The nanobody covers a surface of Aneurinibacillus ribonuclease M5 that centers on a loop between a helix and a strand, flanked by residues from both ends of the chain. Nonpolar side chains lie here among acidic ones and exposed backbone groups.

Target sequence: MIVNKVIIVEGKTDKKRLEKIIAEPVEIICTNGTLSSYKLEELYSEAGDAEVYIFVDEDSSGRKLRAQLRQEFPCARHLYTRKSYAEIARTPYDYLAKILRDAYIEIDEAVIL

Starting nanobody: QVQLQESGGGLVQAGGSLRLSCAGSGRDSSILLMAWFRQAPGKEREFVSSIRMSTGSTVYRDSVKGRFTIARDNAANAVYLQMNSLKPEDTAVYYCAAAGSSLSSVYWGQGTQVTVSS

Computed backbone of the complex, before any changes:
Amino acid sequence: MIVNKVIIVEGKTDKKRLEKIIAEPVEIICTNGTLSSYKLEELYSEAGDAEVYIFVDEDSSGRKLRAQLRQEFPCARHLYTRKSYAEIARTPYDYLAKILRDAYIEIDEAVIL
Amino acid sequence: QVQLQESGGGLVQAGGSLRLSCAGSGRDSSILLMAWFRQAPGKEREFVSSIRMSTGSTVYRDSVKGRFTIARDNAANAVYLQMNSLKPEDTAVYYCAAAGSSLSSVYWGQGTQVTVSS
Repeated sequence: MIVNKVIIVEGKTDKKRLEKIIAEPVEIICTNGTLSSYKLEELYSEAGDAEVYIFVDEDSSGRKLRAQLRQEFPCARHLYTRKSYAEIARTPYDYLAKILRDAYIEIDEAVIL
Repeated sequence: QVQLQESGGGLVQAGGSLRLSCAGSGRDSSILLMAWFRQAPGKEREFVSSIRMSTGSTVYRDSVKGRFTIARDNAANAVYLQMNSLKPEDTAVYYCAAAGSSLSSVYWGQGTQVTVSS
């Protein structure tokens, strides 16, 4: 049985940064703001039976969003960047690679050299 | 929407070679990355190799490094997997997969059987 991987992020800059380093097909879905019931239906539809990862920023809005997503996807795996970096888009590639590698996501090591 | 079609699978003796092909078709064919996965009976799907379509950067599962080579053809939105020095443990259904940019989607082919006999 084939199981897709889905990463839920806050915005397009987060998505684009992850796309540069991930070396396997992974669907990356942006919340682009608040979680309305319409947005949640879209996330459920796109996630399906996939292995879900939640990777949002480490600021106050990101923590609020993560709490909502934890309730909606209770089996999801949570990924965290450092508070000092705050945002995925500002996290160094070598640190992003560590986070993703620890989650068994294939990484293009050439990007971090 | 992108549709993927694999070909090139078959039965081969240990030590032999096969070349798998995967071609993508569809109206929006902006593909960022193409990859090969495989699944043996009773086992979970495992990553084999990938290639970033823009740069040609490749990644391989450790157990296939030096034996398998992935290559791209951007004009055809296609990838190939040259499999040399095949072993019985390489027996699996091989799946092509693609990650698109504008559709935020992952696409899978139907799979092609590779059987390596002793």

All structures and outcomes come from computation, not from experiment. Numbering is sequential along each chain and follows no antibody scheme. Each trial edits the parent sequence, the best design so far, and is compared with it.

## Trial 1: V59Y

Binder Val59, in CDR2, rests against target Ala23 and Asp108, and V59Y gives it an aromatic ring. The result is a large predicted loss. No reliable binding arrangement emerges, so the reason can only be inferred: tyrosine may be too bulky.

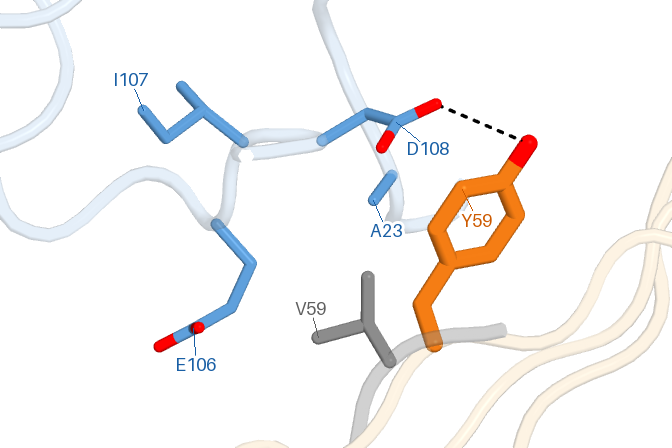
V59Y near target Ala23 and Asp108, with the old side chain gray, the new one orange and target residues blue. Here and below, any dashes link polar atoms that lie close in one sampled model; the description keeps to bonds found in a majority of the models.

## Trial 2: V59N

V59N replaces the same valine, beside target Ala23 and Asp108, with a polar residue of similar size. This variant is predicted to bind far more weakly. Size alone seems an insufficient explanation, and the site probably prefers a side chain both compact and nonpolar.

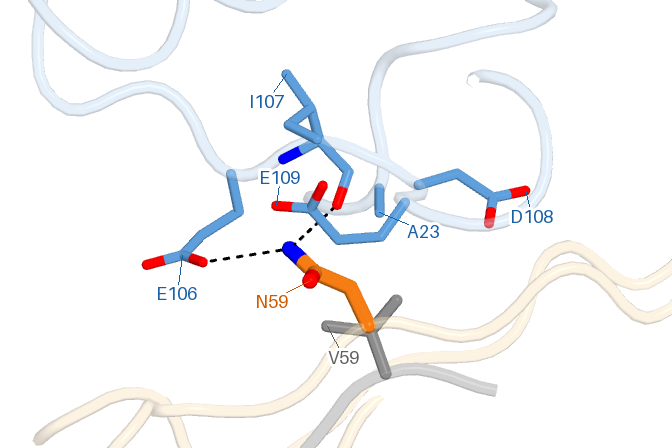
V59N beside target Ala23 and Asp108.

## Trial 3: L33R

Leu33 in the binder's CDR1 lies across target Ala23, Glu24 and Pro25. L33R, which adds length and positive charge, is computed to be highly unfavorable. Arginine could in principle pair with the glutamate, but leucine's nonpolar packing apparently matters more.

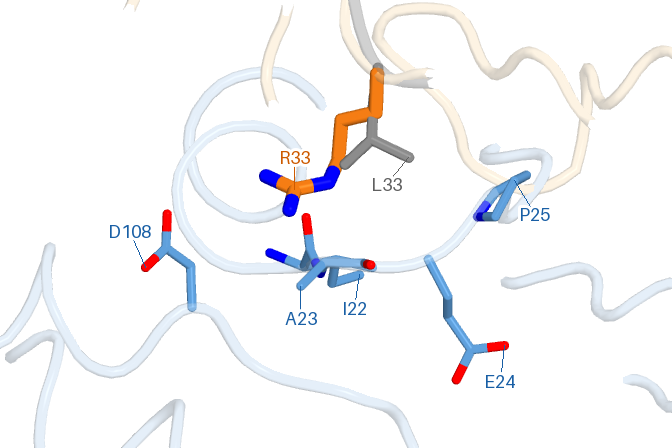
L33R overlaid on the parent complex at target Ala23, Glu24 and Pro25.

## Trial 4: S50G

S50G removes the side chain of CDR2 Ser50, which hydrogen-bonds to the backbone of target Ala23. The variant is expected to be a much weaker binder. Glycine likely forfeits that bond and may also loosen the binder's backbone.

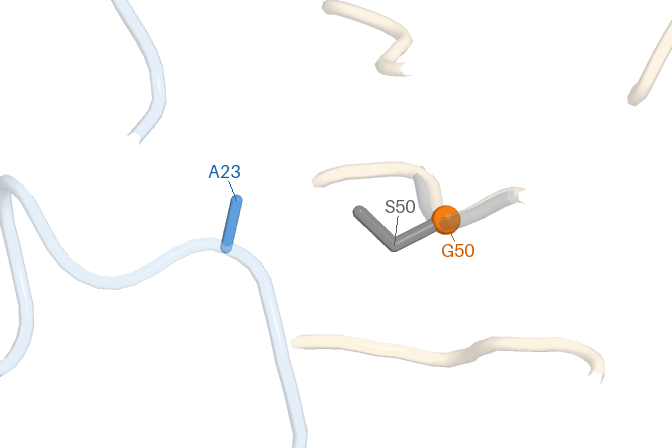
S50G overlaid on the parent complex beside target Ala23.

## Trial 5: L33H and A99Q

L33H puts a polar ring in place of the leucine covering target Ala23 to Pro25, while A99Q enlarges a CDR3 alanine that also meets Pro25. Together they are predicted to be severely damaging. Either could crowd the proline with polar atoms.

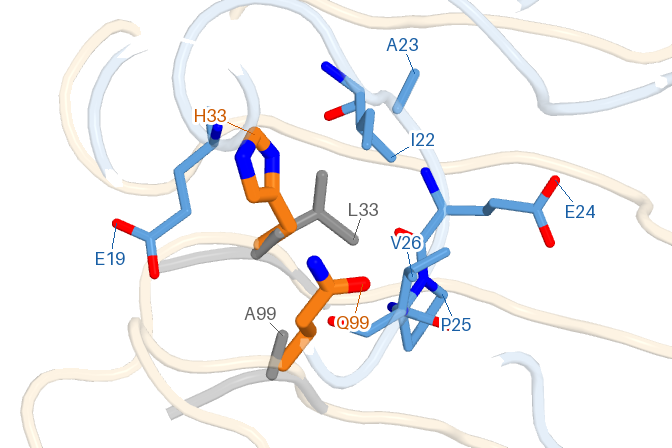
L33H and A99Q overlaid on the parent complex around target Pro25.

## Trial 6: L33A and S57A

L33A shortens the leucine over target Ala23 to Pro25, and S57A removes a CDR2 hydroxyl bonded to target Asp108. A large predicted loss follows. Lost packing, the missing hydrogen bond or both may be responsible.

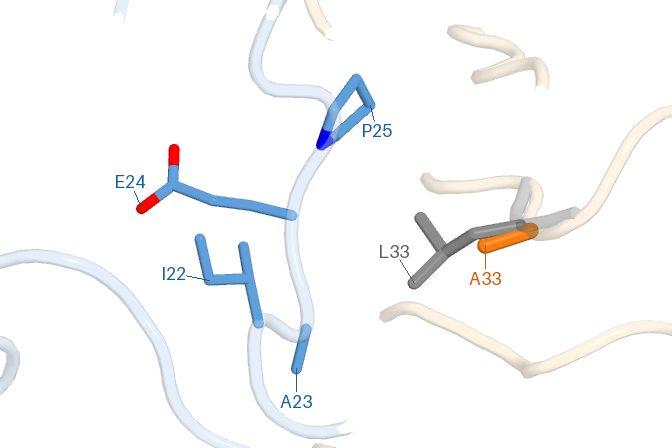
L33A overlaid on the parent complex at target Ala23 to Pro25.

## Trial 7: S57H and V106Y

S57H replaces the serine bonded to target Asp108, and V106Y enlarges a CDR3 valine touching target Pro25, Val26 and Glu27. The pair is computed to be strongly unfavorable. The complex cannot be modelled with confidence, perhaps because one or both rings lack room.

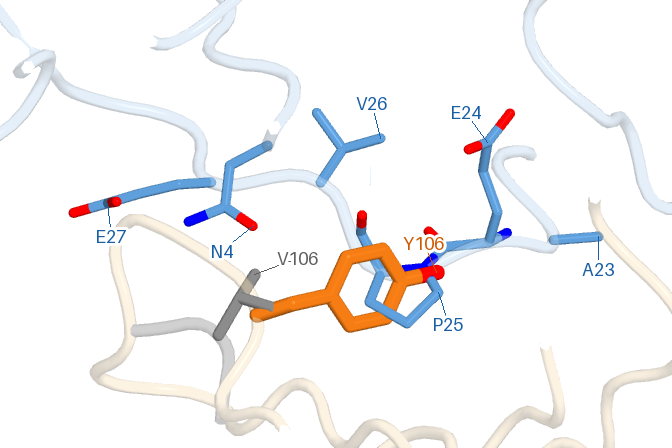
V106Y overlaid on the parent complex at target Pro25, Val26 and Glu27.

## Trial 8: G100S and L103F

G100S and L103F alter two CDR3 residues, neither in steady contact with the target. The variant is predicted to bind far more tightly and becomes the parent sequence.

Binder Phe103 now nestles against target Glu19, Ile22, Val26 and Ile28, and its backbone hydrogen-bonds to that of Ile28. The ring plausibly fills a mostly nonpolar patch between helix and strand. Ser100 makes no lasting contact but could shape CDR3, so the credit belongs to the pair.

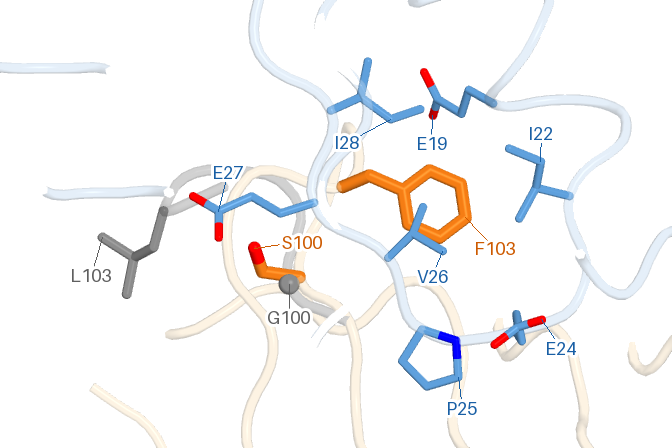
L103F and G100S near target Ile22, Val26 and Ile28, with the old binder overlaid on the new complex.

## Trial 9: L33N

L33N swaps the leucine on target Ala23 to Pro25 for an amide of similar shape. The predicted loss is large. Asparagine is costly to remove from water and probably finds no compensating partner here.

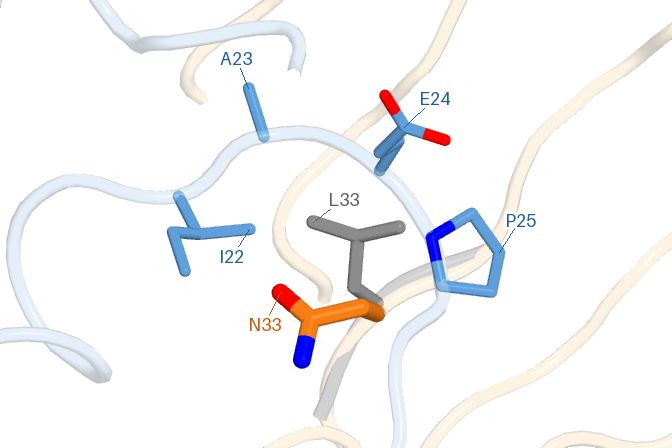
L33N overlaid on the parent complex at target Ala23 to Pro25.

## Trial 10: L33I and R52D

L33I moves the branch point of the side chain on target Ala23 to Pro25. R52D reverses the charge of CDR2 Arg52, which hydrogen-bonds to the backbone of target Glu19 and Ile22. A much weaker binder is expected. Aspartate cannot donate those bonds and may be repelled by nearby acids, although isoleucine could also fit poorly.

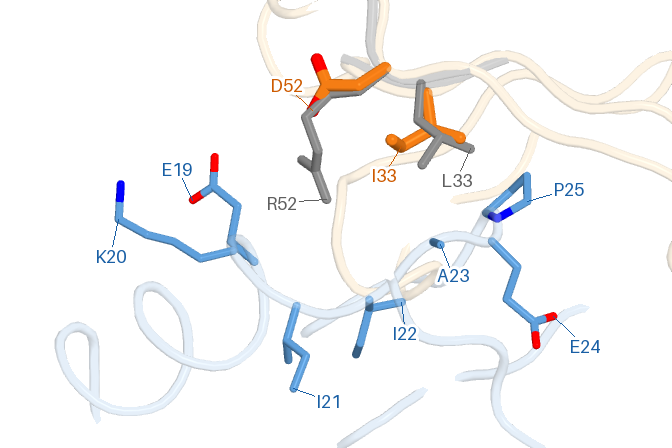
L33I and R52D overlaid on the parent complex along target Glu19 to Pro25.

## Trial 11: F103Y

F103Y adds a hydroxyl to the ring lying against target Glu19, Ile22, Val26 and Ile28. The variant is predicted to bind more weakly. Tyr103 holds no steady contact with the target, suggesting that the nonpolar patch does not accommodate the hydroxyl.

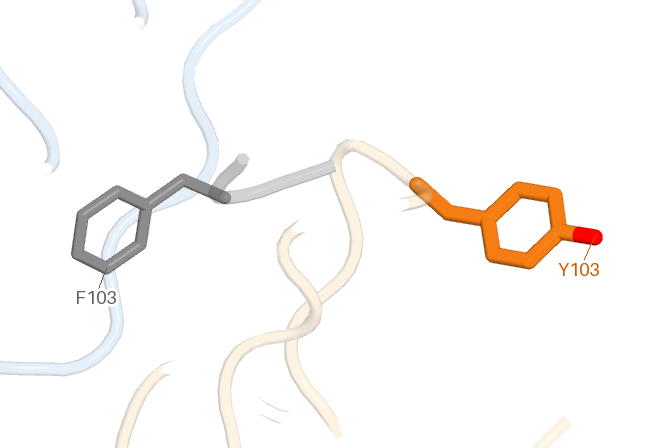
F103Y with the old binder overlaid on the new complex and no target residue close enough to draw.

## Trial 12: L33F and R52Q

L33F enlarges the leucine on target Ala23 to Pro25, and R52Q replaces the arginine bonded to the backbone of target Glu19 and Ile22. The combination is computed to be very unfavorable.

Phe33 touches the same three residues, but Gln52 merely leans on target Ala23, and the binder shifts. Binder Phe103 and Trp108 pick up target Pro25 and Met1, respectively, while binder Leu32, Ala35 and Arg45 lose their packing against Glu19, Pro25 and Ile2. Added bulk or lost anchoring could explain the movement.

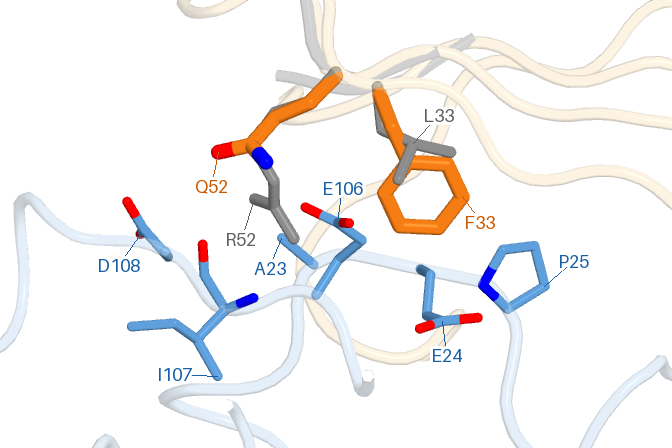
L33F and R52Q near target Ala23 to Pro25, with the old binder overlaid on the new complex.

## Trial 13: L33F

L33F now alters the contact with target Ala23 to Pro25 on its own. It is predicted to be severely damaging even with binder Arg52 intact. Being nonpolar is apparently not enough, and a flat ring may fit the loop less well than leucine.

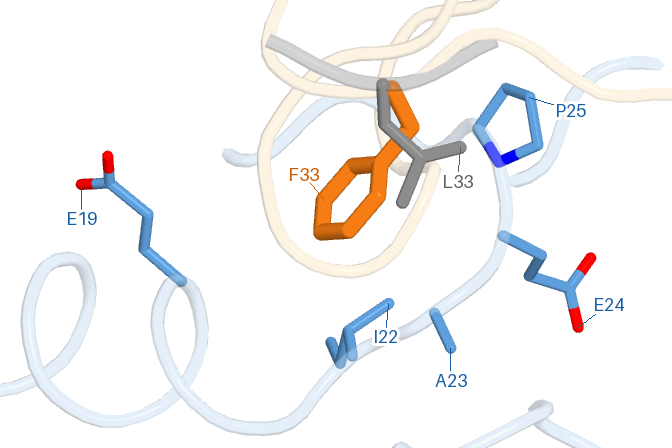
L33F overlaid on the parent complex at target Ala23 to Pro25.

## Trial 14: F103G

F103G removes the ring that meets target Glu19, Ile22, Val26 and Ile28. This brings a large predicted loss. Binder Ser100 is still present, so the phenylalanine appears important in itself, probably through packing and by steadying the backbone bond to Ile28.

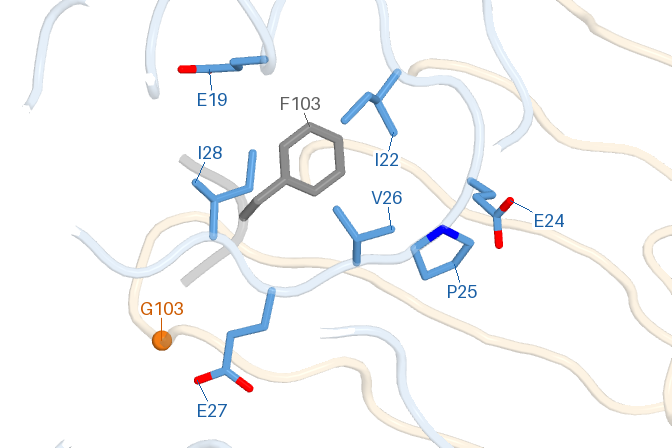
F103G overlaid on the parent complex near target Ile22, Val26 and Ile28.

## Trial 15: R52T and F103L

R52T shortens the arginine that reaches the backbone of target Glu19 and Ile22, while F103L restores leucine in place of the ring on the nonpolar patch. The variant is expected to be a far weaker binder. Threonine is probably too short for those bonds, and leucine did not engage the patch in the starting design, so both may contribute.

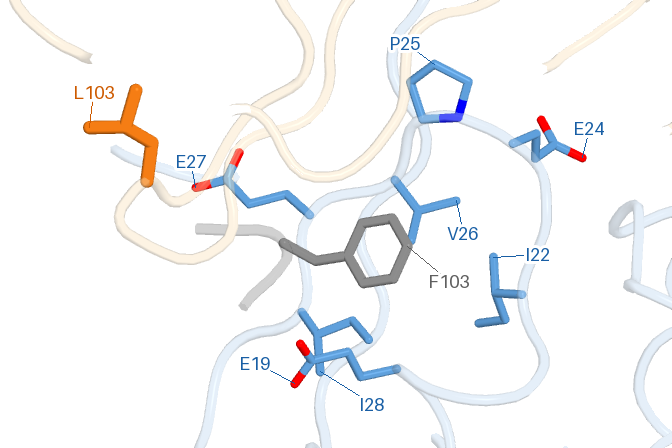
F103L overlaid on the parent complex near target Ile22, Val26 and Ile28.

## Trial 16: L33K

L33K exchanges the leucine on target Ala23, Glu24 and Pro25 for a flexible, positive side chain. Binding is predicted to be much weaker. As with arginine, the nearby glutamate seems unable to offset the cost of burying a charge.

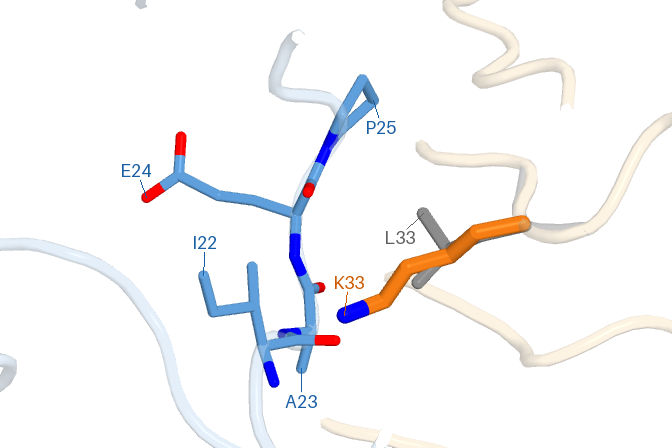
L33K overlaid on the parent complex at target Ala23 to Pro25.

## Trial 17: L33D and F103Y

L33D puts an acid where leucine covers target Ala23 to Pro25, and F103Y adds a hydroxyl to the ring on the nonpolar patch. The pair is computed to be highly unfavorable. The loss exceeds that of F103Y alone, suggesting an added penalty from aspartate, perhaps poor packing and repulsion by target Glu24.

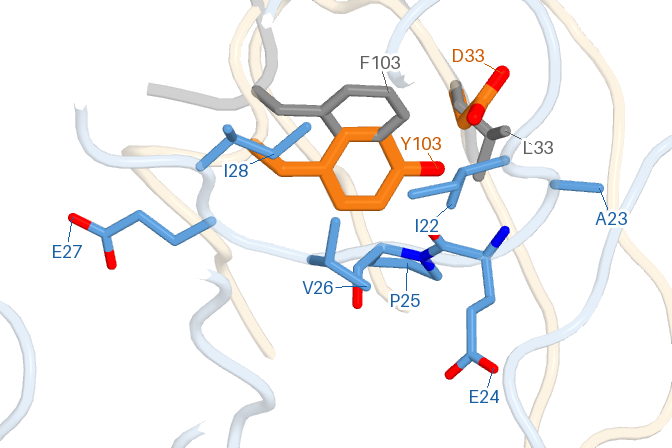
F103Y and L33D overlaid on the parent complex along target Ile22 to Ile28.

## Trial 18: S54D

S54D adds a negative charge at CDR2 Ser54, which has no consistent contact with the target. The edit is predicted to be advantageous and joins the parent sequence.

Asp54 makes no steady contact either. Elsewhere, binder Arg45 and Arg52 lose hydrogen bonds to the backbone of target Val3 and Ile22, respectively, and binder Tyr95 no longer rests on target Ile2. The contacts do not explain the gain.

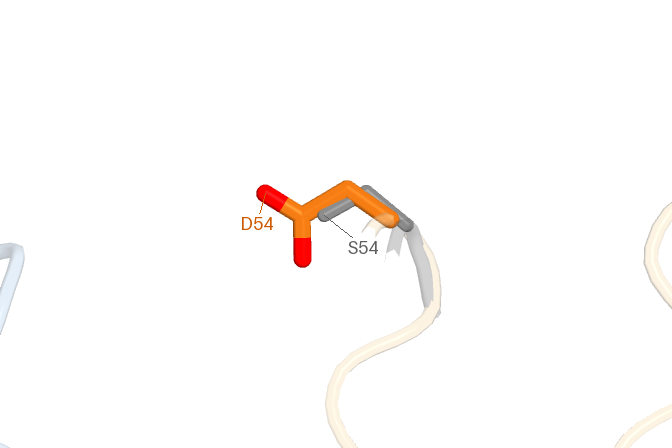
S54D, with no target residue close enough to draw.

## Trial 19: L32V and F103W

L32V trims a CDR1 leucine that only grazes target Glu19, and F103W enlarges the ring on target Ile22, Val26 and Ile28. The outcome is a large predicted loss, with no dependable model of the complex. Tryptophan may be too big for the patch, though an effect of the valine cannot be excluded.

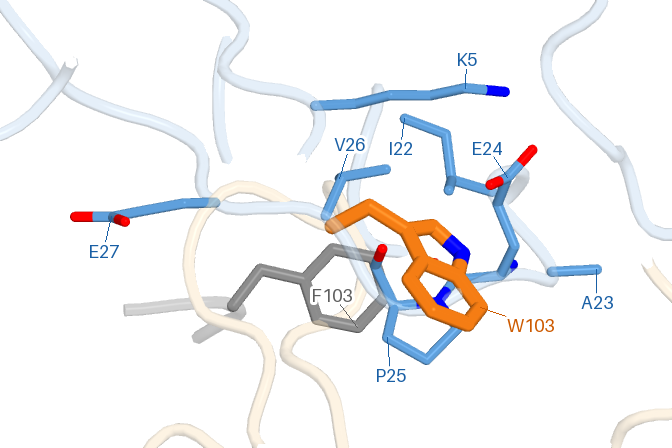
F103W overlaid on the parent complex near target Ile22 and Val26.

## The resulting design

The best design carries G100S, L103F and S54D. Its interface is modelled with confidence, and it is predicted to bind far more tightly than the starting nanobody.

Final sequence: QVQLQESGGGLVQAGGSLRLSCAGSGRDSSILLMAWFRQAPGKEREFVSSIRMDTGSTVYRDSVKGRFTIARDNAANAVYLQMNSLKPEDTAVYYCAAASSSFSSVYWGQGTQVTVSS

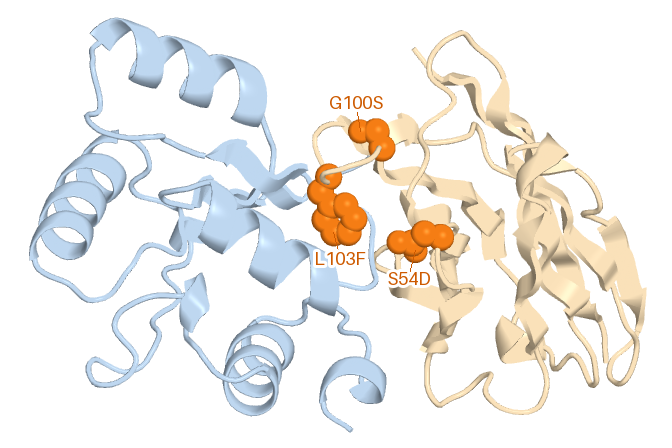
The whole final complex, with the target pale blue, the binder pale orange and side chains that differ from the start as orange spheres.

## What the target wants

The predictions favor closely fitted nonpolar side chains along target Ile22 to Ile28. Binder Leu33 covers the loop, with Ala35, Phe37, Ala97, Ala99 and Val106 gathered around target Pro25, and compact Val59 beside target Ala23. Phenylalanine is preferred at binder position 103, where it packs against target Ile22, Val26 and Ile28 and bonds to the strand's backbone. At the edges, framework Arg45 and Trp108 cover target Ile2, and Phe47 meets target Glu24 and Glu106.

The favored designs also keep hydrogen-bond donors: binder Ser50 and Arg52 for the target backbone, and Ser57 for target Asp108, although only Ser50 is tested alone. Binder Asp54 is favored without a direct contact, and the separate effect of Ser100 is unknown.

The predictions argue against charged, polar or aromatic replacements for Leu33, bulky or polar ones for Val59, glycine at position 50, and removing the Phe103 ring or adding a hydroxyl to it.